# Designing a minibinder against AsnC

The target was the regulatory protein AsnC from Micrococcales.

Target sequence: MLLSLNNVHCLDVLDRAILRIMRALDGTDTRLLSALAQDPRRTVVALAQKLGLSRNTVQARMAHLEKGHVFLSFERRINPVALGYPLMAFISVHVQQQKLGKLAGELADIPEILEGFGLTGSADLLLRVVALDAEDLFRINGKILGCEGVDRTDTALAMGELIPFRVQPLLDRGSEQA

Starting binder: MLKIFRDLIKFFDKRKGKGRPPDKVTTEKKKDYYIIRTYYVNKEKNLLSWITTKELPDGTVIAPSLHQDKDLSALN

Modelled complex:
Amino acid sequence: MLLSLNNVHCLDVLDRAILRIMRALDGTDTRLLSALAQDPRRTVVALAQKLGLSRNTVQARMAHLEKGHVFLSFERRINPVALGYPLMAFISVHVQQQKLGKLAGELADIPEILEGFGLTGSADLLLRVVALDAEDLFRINGKILGCEGVDRTDTALAMGELIPFRVQPLLDRGSEQA
Amino acid sequence: MLKIFRDLIKFFDKRKGKGRPPDKVTTEKKKDYYIIRTYYVNKEKNLLSWITTKELPDGTVIAPSLHQDKDLSALN
Repeated sequence: MLLSLNNVHCLDVLDRAILRIMRALDGTDTRLLSALAQDPRRTVVALAQKLGLSRNTVQARMAHLEKGHVFLSFERRINPVALGYPLMAFISVHVQQQKLGKLAGELADIPEILEGFGLTGSADLLLRVVALDAEDLFRINGKILGCEGVDRTDTALAMGELIPFRVQPLLDRGSEQA
Repeated sequence: MLKIFRDLIKFFDKRKGKGRPPDKVTTEKKKDYYIIRTYYVNKEKNLLSWITTKELPDGTVIAPSLHQDKDLSALN
């Protein structure tokens, strides 16, 4: 049923490298990643000294991590608030199923949608949206609602990060097997 | 963030309530708060809009969300 490769229902089709990454990392990799998480500007020389490895080994490990798509894009580090978008909201979208495959393209034309996910729950999509203010959010919501096949939107403001983004606990778990 | 919630509610009210009251208001009592839904119908656009808020016993309003549905029967 993955005949529409643009469809969010293709979660079992792994064109993403995530499952490969989870199997391939070892304890040295996790120590390297933890050191970069503490200071992403650490040089190869500094990493080699910290980890007790040769520079050549660190360079090879870094190249393997980069080739393995272990690092997300730098773009994800850019704070939308710094770009002038202080308001963040999550918009749940209900979509006519026959229109879902084409909808991604229409939504991609809305720059304030930072990312979107297909859902298995009552709503079909969950969108992370940023806006200048409440009036701007209402405008963006209207654009989403105006896309072909969209029947309903439900918008909730993000009140703040209860738990900031982190992967360190997973890195710690992985290093237990080194 | 309270200012943004108040602005969202005010903006929705202004766009819908140009001198008109809401088309429907419902209140659902929870143990420690109330859930209030304020509905506006736009028959020309076949659009039902509503704001859901949580109101504490002291009258404090928090956690607004906006809902818009092209099915007017969802009001029932």

All structures and binding effects here were predicted by a model, and none was measured in an experiment.

## The edge strand and the first helix

The first design carried two binder mutations, H to Y at position 67 and K to Y at position 70. H67 had hydrogen-bonded to target D154, and K70 to the backbone of target L145, V150 and D151. The pair was predicted to bind far more weakly. The model found no reliable placement for it, perhaps because the tyrosines could not replace those polar contacts.

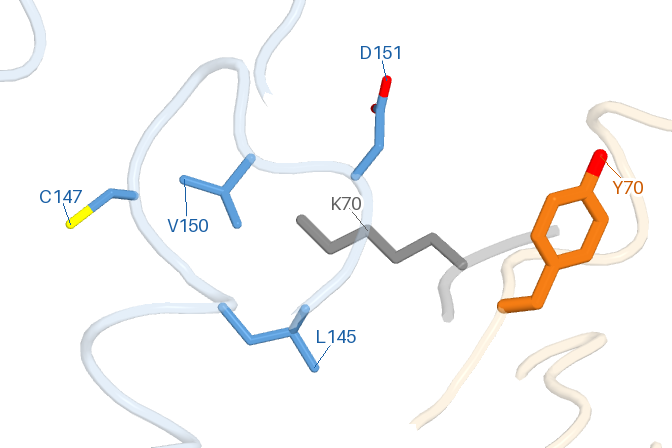
K to Y at position 70, overlaid on the parent's pose, with the old side chain gray, the new orange, and target L145, C147, V150 and D151 blue. Throughout, dashed lines are the polar contacts of just the one model drawn; some don't hold up in repeat predictions, and the text doesn't count them.

Next came L to M at position 8 and Q to V at position 68. L8 had touched target A134 and L157, while Q68 lay against target L145. Predicted binding hardly moved. Methionine kept only L157, but valine retained both L145 and the backbone bond to target T153, which probably preserved the strand pairing.

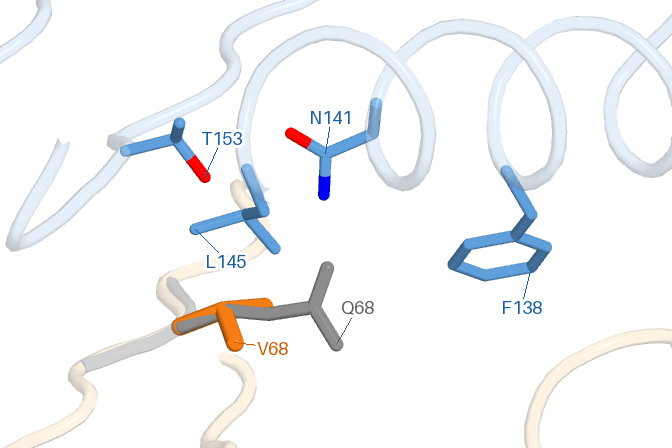
Q to V at position 68, with target F138, N141, L145 and T153.

Another design combined F to Y at position 11 with S to K at position 65. F11 had rested on target E135 and F138, and S65 had grazed target T155. By the model, it was far less likely to bind. No dependable pose emerged to show which mutation was responsible.

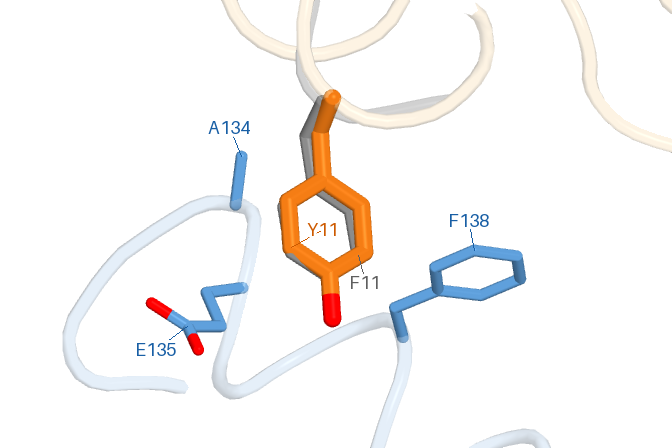
F to Y at position 11, with target A134, E135 and F138.

What about Q to M at position 68, where glutamine met target L145 and T153? This was expected to be about as strong a binder as the start. Methionine also reached target F138 and N141, but the extra contact apparently added little.

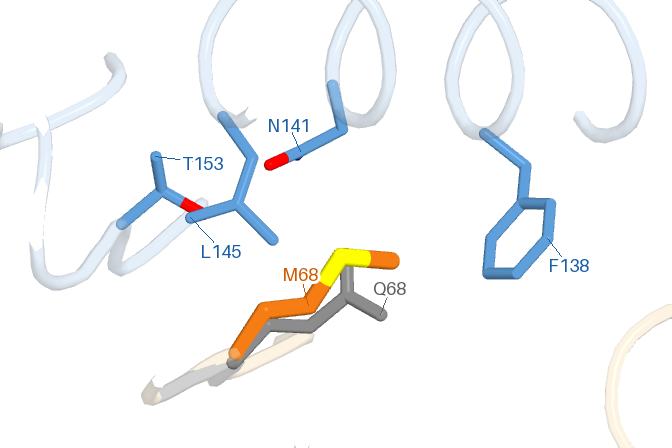
Q to M at position 68, with target F138, N141, L145 and T153.

## The helix facing target F138

In the binder's helix, F to E at position 11 replaced the ring lying against target E135 and F138. The design was predicted to bind far more tightly, and it replaced the start as the parent sequence. Glutamate touched both residues, and binder L8 now reached F138 too. The helix may have settled better, though the contacts did not explain why an acid was favored beside the acidic E135.

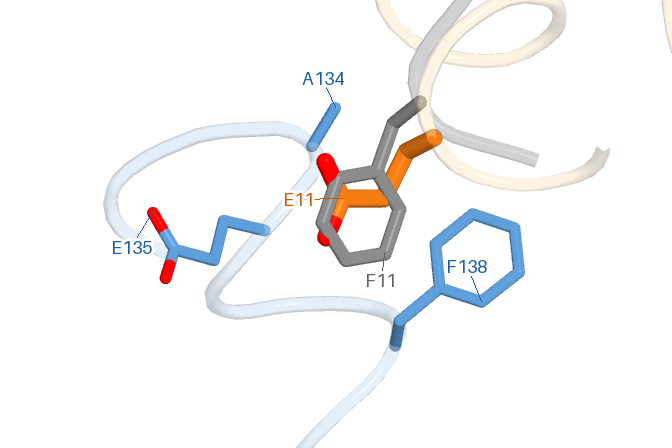
F to E at position 11, with target A134, E135 and F138.

Onto that parent went R to M at position 15 and S to P at position 65. R15 had touched target F138 and bonded to the backbone of target E135; S65 had skimmed target T155. The result was expected to be a far weaker binder, and could not be placed with confidence. Proline lacks a backbone amide hydrogen and may have disrupted the binder's edge strand.

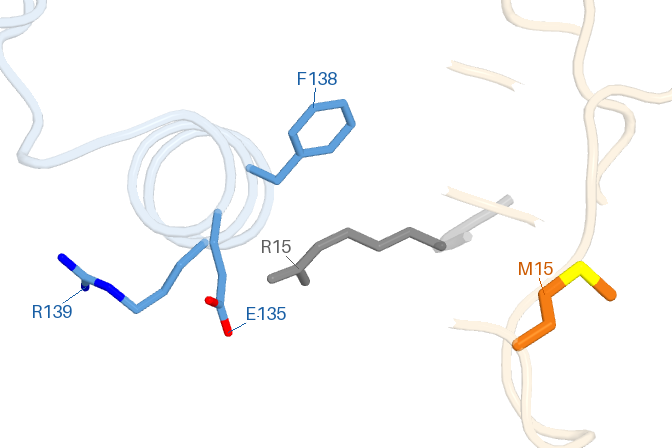
R to M at position 15, overlaid on the parent's pose, with target E135, F138 and R139.

Then came L to F at position 8 and Y to T at position 34. L8 had contacted target A134, F138 and L157, whereas Y34 had no lasting target contact. This design was predicted to bind more tightly, so both mutations entered the parent sequence. F8 sat against target L137, F138 and L157, while binder I4 eased off L157. The larger ring plausibly filled this hydrophobic patch better, although neither mutation was tested alone.

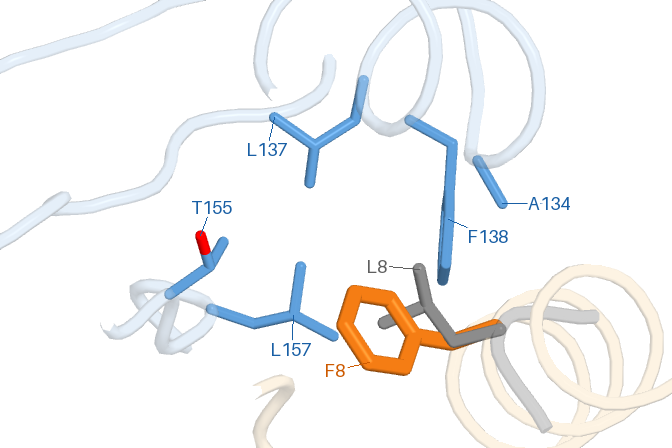
L to F at position 8, with target A134, L137, F138, T155 and L157.

R to Y at position 15 was paired with A to K at position 74. R15 had engaged target E135 and F138, and A74 had no steady partner. The model found binding about equally likely. Tyrosine kept F138 without the hydrogen bond, and K74 approached the similarly charged target R152. Either both effects were small or they offset one another.

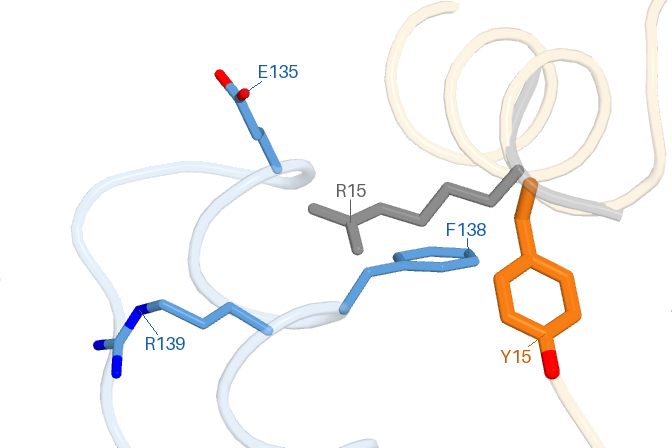
R to Y at position 15, with target E135, F138 and R139.

I to V at position 4 shortened a side chain that only brushed target L87 and L157. Expected binding stayed much the same. Valine brushed the same pair, suggesting that this position bore little load.

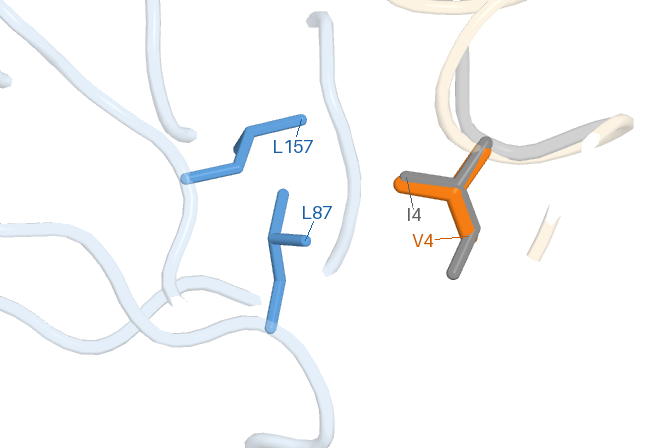
I to V at position 4, with target L87 and L157.

## The hydrophobic patch and its polar rim

The following design made F to N at position 8 and L to H at position 66. F8 had covered target L137, F138 and L157, and L66 had also leaned on F138. It was predicted to bind far more weakly. N8 merely grazed target L87 and A134, H66 kept only its backbone bond to target T155, and binder E11 lost its hold on target E135 and F138. Together, the polar replacements probably left the hydrophobic patch poorly covered.

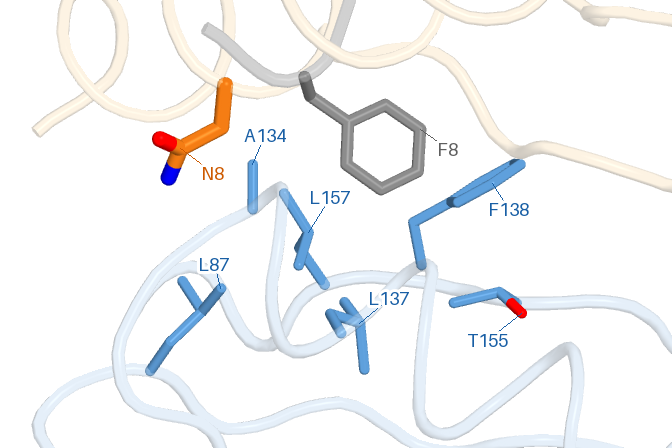
F to N at position 8, with target L87, A134, L137, F138, T155 and L157.

F to N at position 12 came with D to Y at position 69. F12 had touched target F138, and D69 had formed a salt bridge with target R152. The model judged this design less likely to bind. Both new residues still touched those partners, so the cost may have come from losing the charge pair, the ring at position 12, or both.

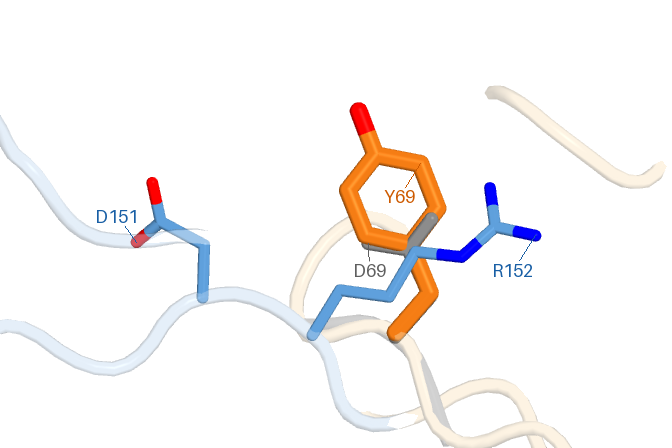
D to Y at position 69, with target D151 and R152.

Next were E to K at position 11 and K to T at position 70. E11 had lain against target A134, E135 and F138, while K70 reached target L145, V150 and D151. A much weaker binder was predicted. K11 lost E135, as did binder R15, and T70 held only D151. Threonine was probably too short for lysine's hydrogen bonds, though the charge reversal could also have mattered.

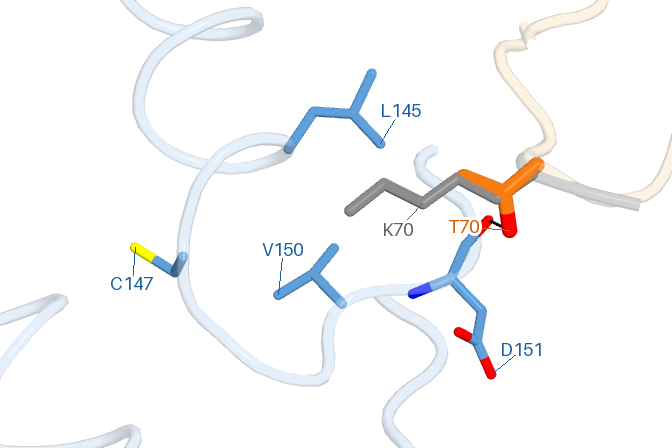
K to T at position 70, with target L145, C147, V150 and D151.

Another design joined R to Q at position 15 with I to L at position 51. R15 had contacted target E135 and F138; I51 had no regular target contact. Modelled binding was essentially unchanged. Glutamine kept F138, and a new salt bridge from binder K14 to E135 may have compensated for the lost hydrogen bond.

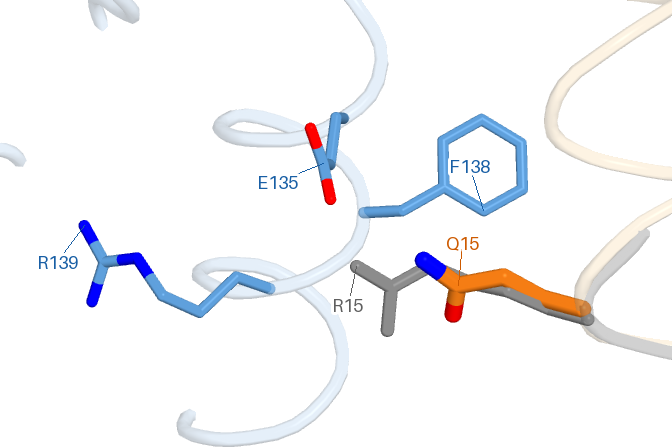
R to Q at position 15, with target E135, F138 and R139.

F to R at position 12 was combined with Q to M at position 68, whose old side chains had rested on target F138 and L145, respectively. By the model, binding became far less likely. R12 made no lasting contact, while M68 touched target N141 and L145. Binder F8 lost target L137, and binder R15 lost its hydrogen bond. Because M68 alone had been neutral in an earlier parent, losing F12 was the likelier cause.

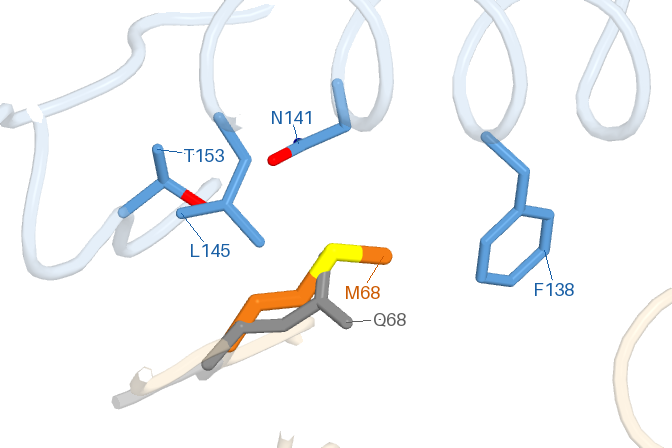
Q to M at position 68, with target F138, N141, L145 and T153.

L to A at position 66 trimmed a residue that touched target F138 and paired with the backbone of target T155. The design was predicted to bind about as tightly as the parent sequence. Alanine kept both interactions and binder F8 gained T155, so leucine's bulk seemed dispensable.

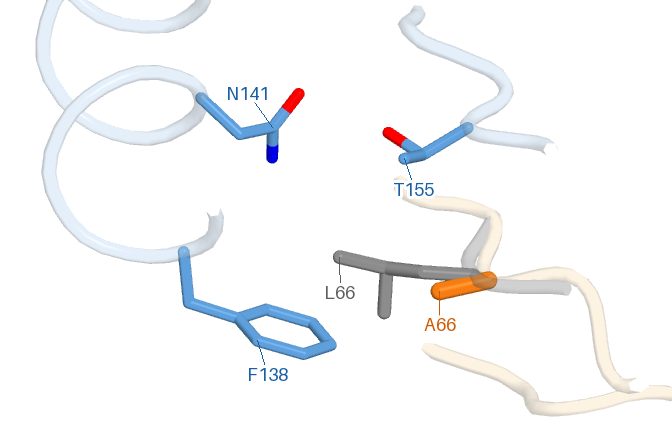
L to A at position 66, with target F138, N141 and T155.

## Around target E135

Back on the helix came E to R at position 11 and K to N at position 14. E11 had contacted target A134, E135 and F138, and K14 had just reached E135. This was expected to be a far weaker binder. R11 formed a salt bridge with E135 but lost A134, N14 had no steady contact, and binder R15 lost its hydrogen bond. Pairing opposite charges was evidently not enough.

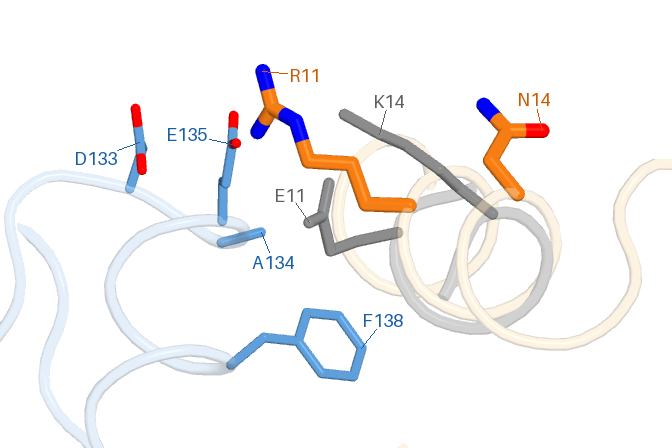
E to R at position 11 and K to N at position 14, with target D133, A134, E135 and F138.

E to A at position 11 removed the acid from beside target A134, E135 and F138. The design was predicted to bind more weakly. Alanine touched all three, although binder F5 lost target L157. Glutamate thus seemed to offer more than being smaller than phenylalanine, but the contacts did not reveal what.

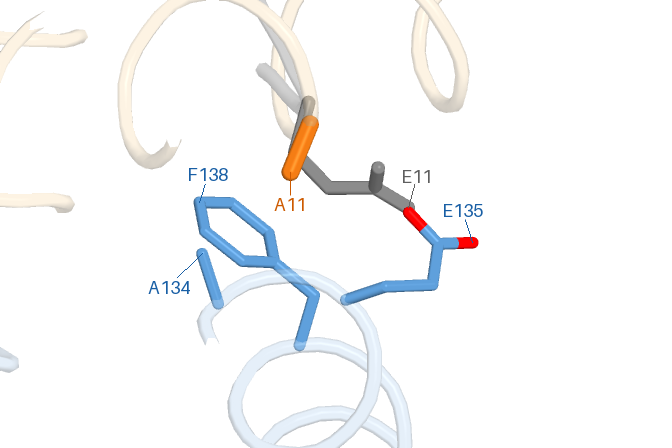
E to A at position 11, with target A134, E135 and F138.

E to F at position 11 was tried with L to H at position 66. Both old residues had touched target F138, and E11 had also met target A134 and E135. The model made this design less likely to bind. H66 kept its contacts and added a hydrogen bond to target N141, while F11 missed A134 and binder R15 lost its hydrogen bond. Given the earlier single mutations, giving up glutamate probably contributed.

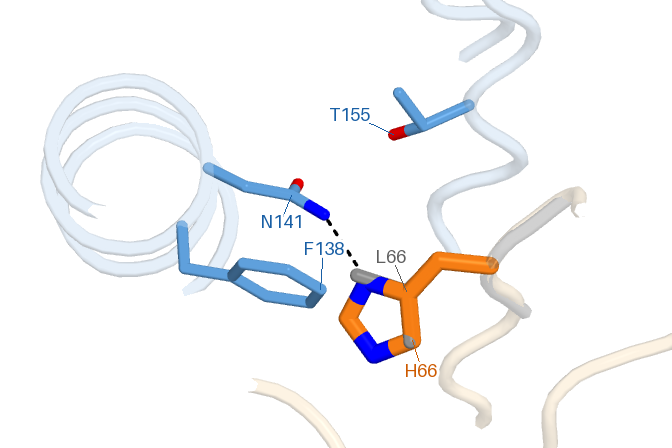
L to H at position 66, with target F138, N141 and T155.

## The whole interface

The best design carried F to E at position 11, L to F at position 8 and Y to T at position 34. It was predicted to bind far more tightly than the start, with a confidently modelled interface.

Final binder: MLKIFRDFIKEFDKRKGKGRPPDKVTTEKKKDYTIIRTYYVNKEKNLLSWITTKELPDGTVIAPSLHQDKDLSALN

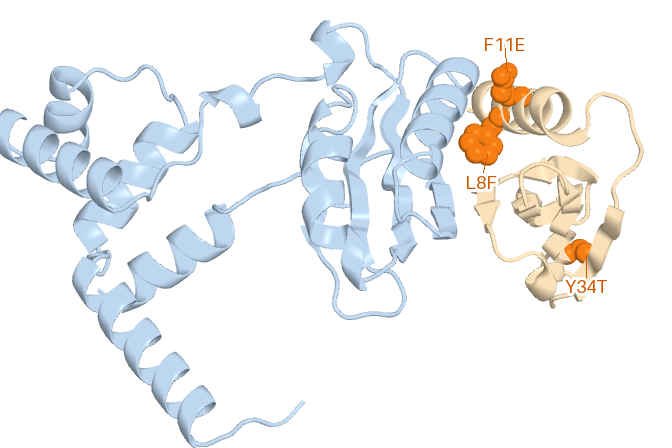
The final complex, with the target pale blue, the binder pale orange, and side chains that differ from the start as orange spheres.

So what did this target want? On the binder's helix, the predictions favored phenylalanines at positions 8 and 12 over the patch formed by target L137, F138 and L157, with binder F5 alongside. Glutamate at position 11 was the clearest preference, beating both phenylalanine and alanine in single mutations. Position 15 tolerated tyrosine or glutamine, each still touching target F138.

Along the binder's edge strand, the favored designs kept backbone bonds from positions 66, 68 and 70 to target T155, T153 and D151. Side chains had some freedom, with alanine accepted at 66 and valine or methionine at 68. The predictions also favored keeping the hydrogen bonds of binder H67 and K70 and the salt bridge of binder D69, although that evidence came from paired mutations.

With the same caveat, they favored avoiding polar residues at binder positions 8 and 12, a positive charge at 11, histidine at 66, and proline or lysine at 65.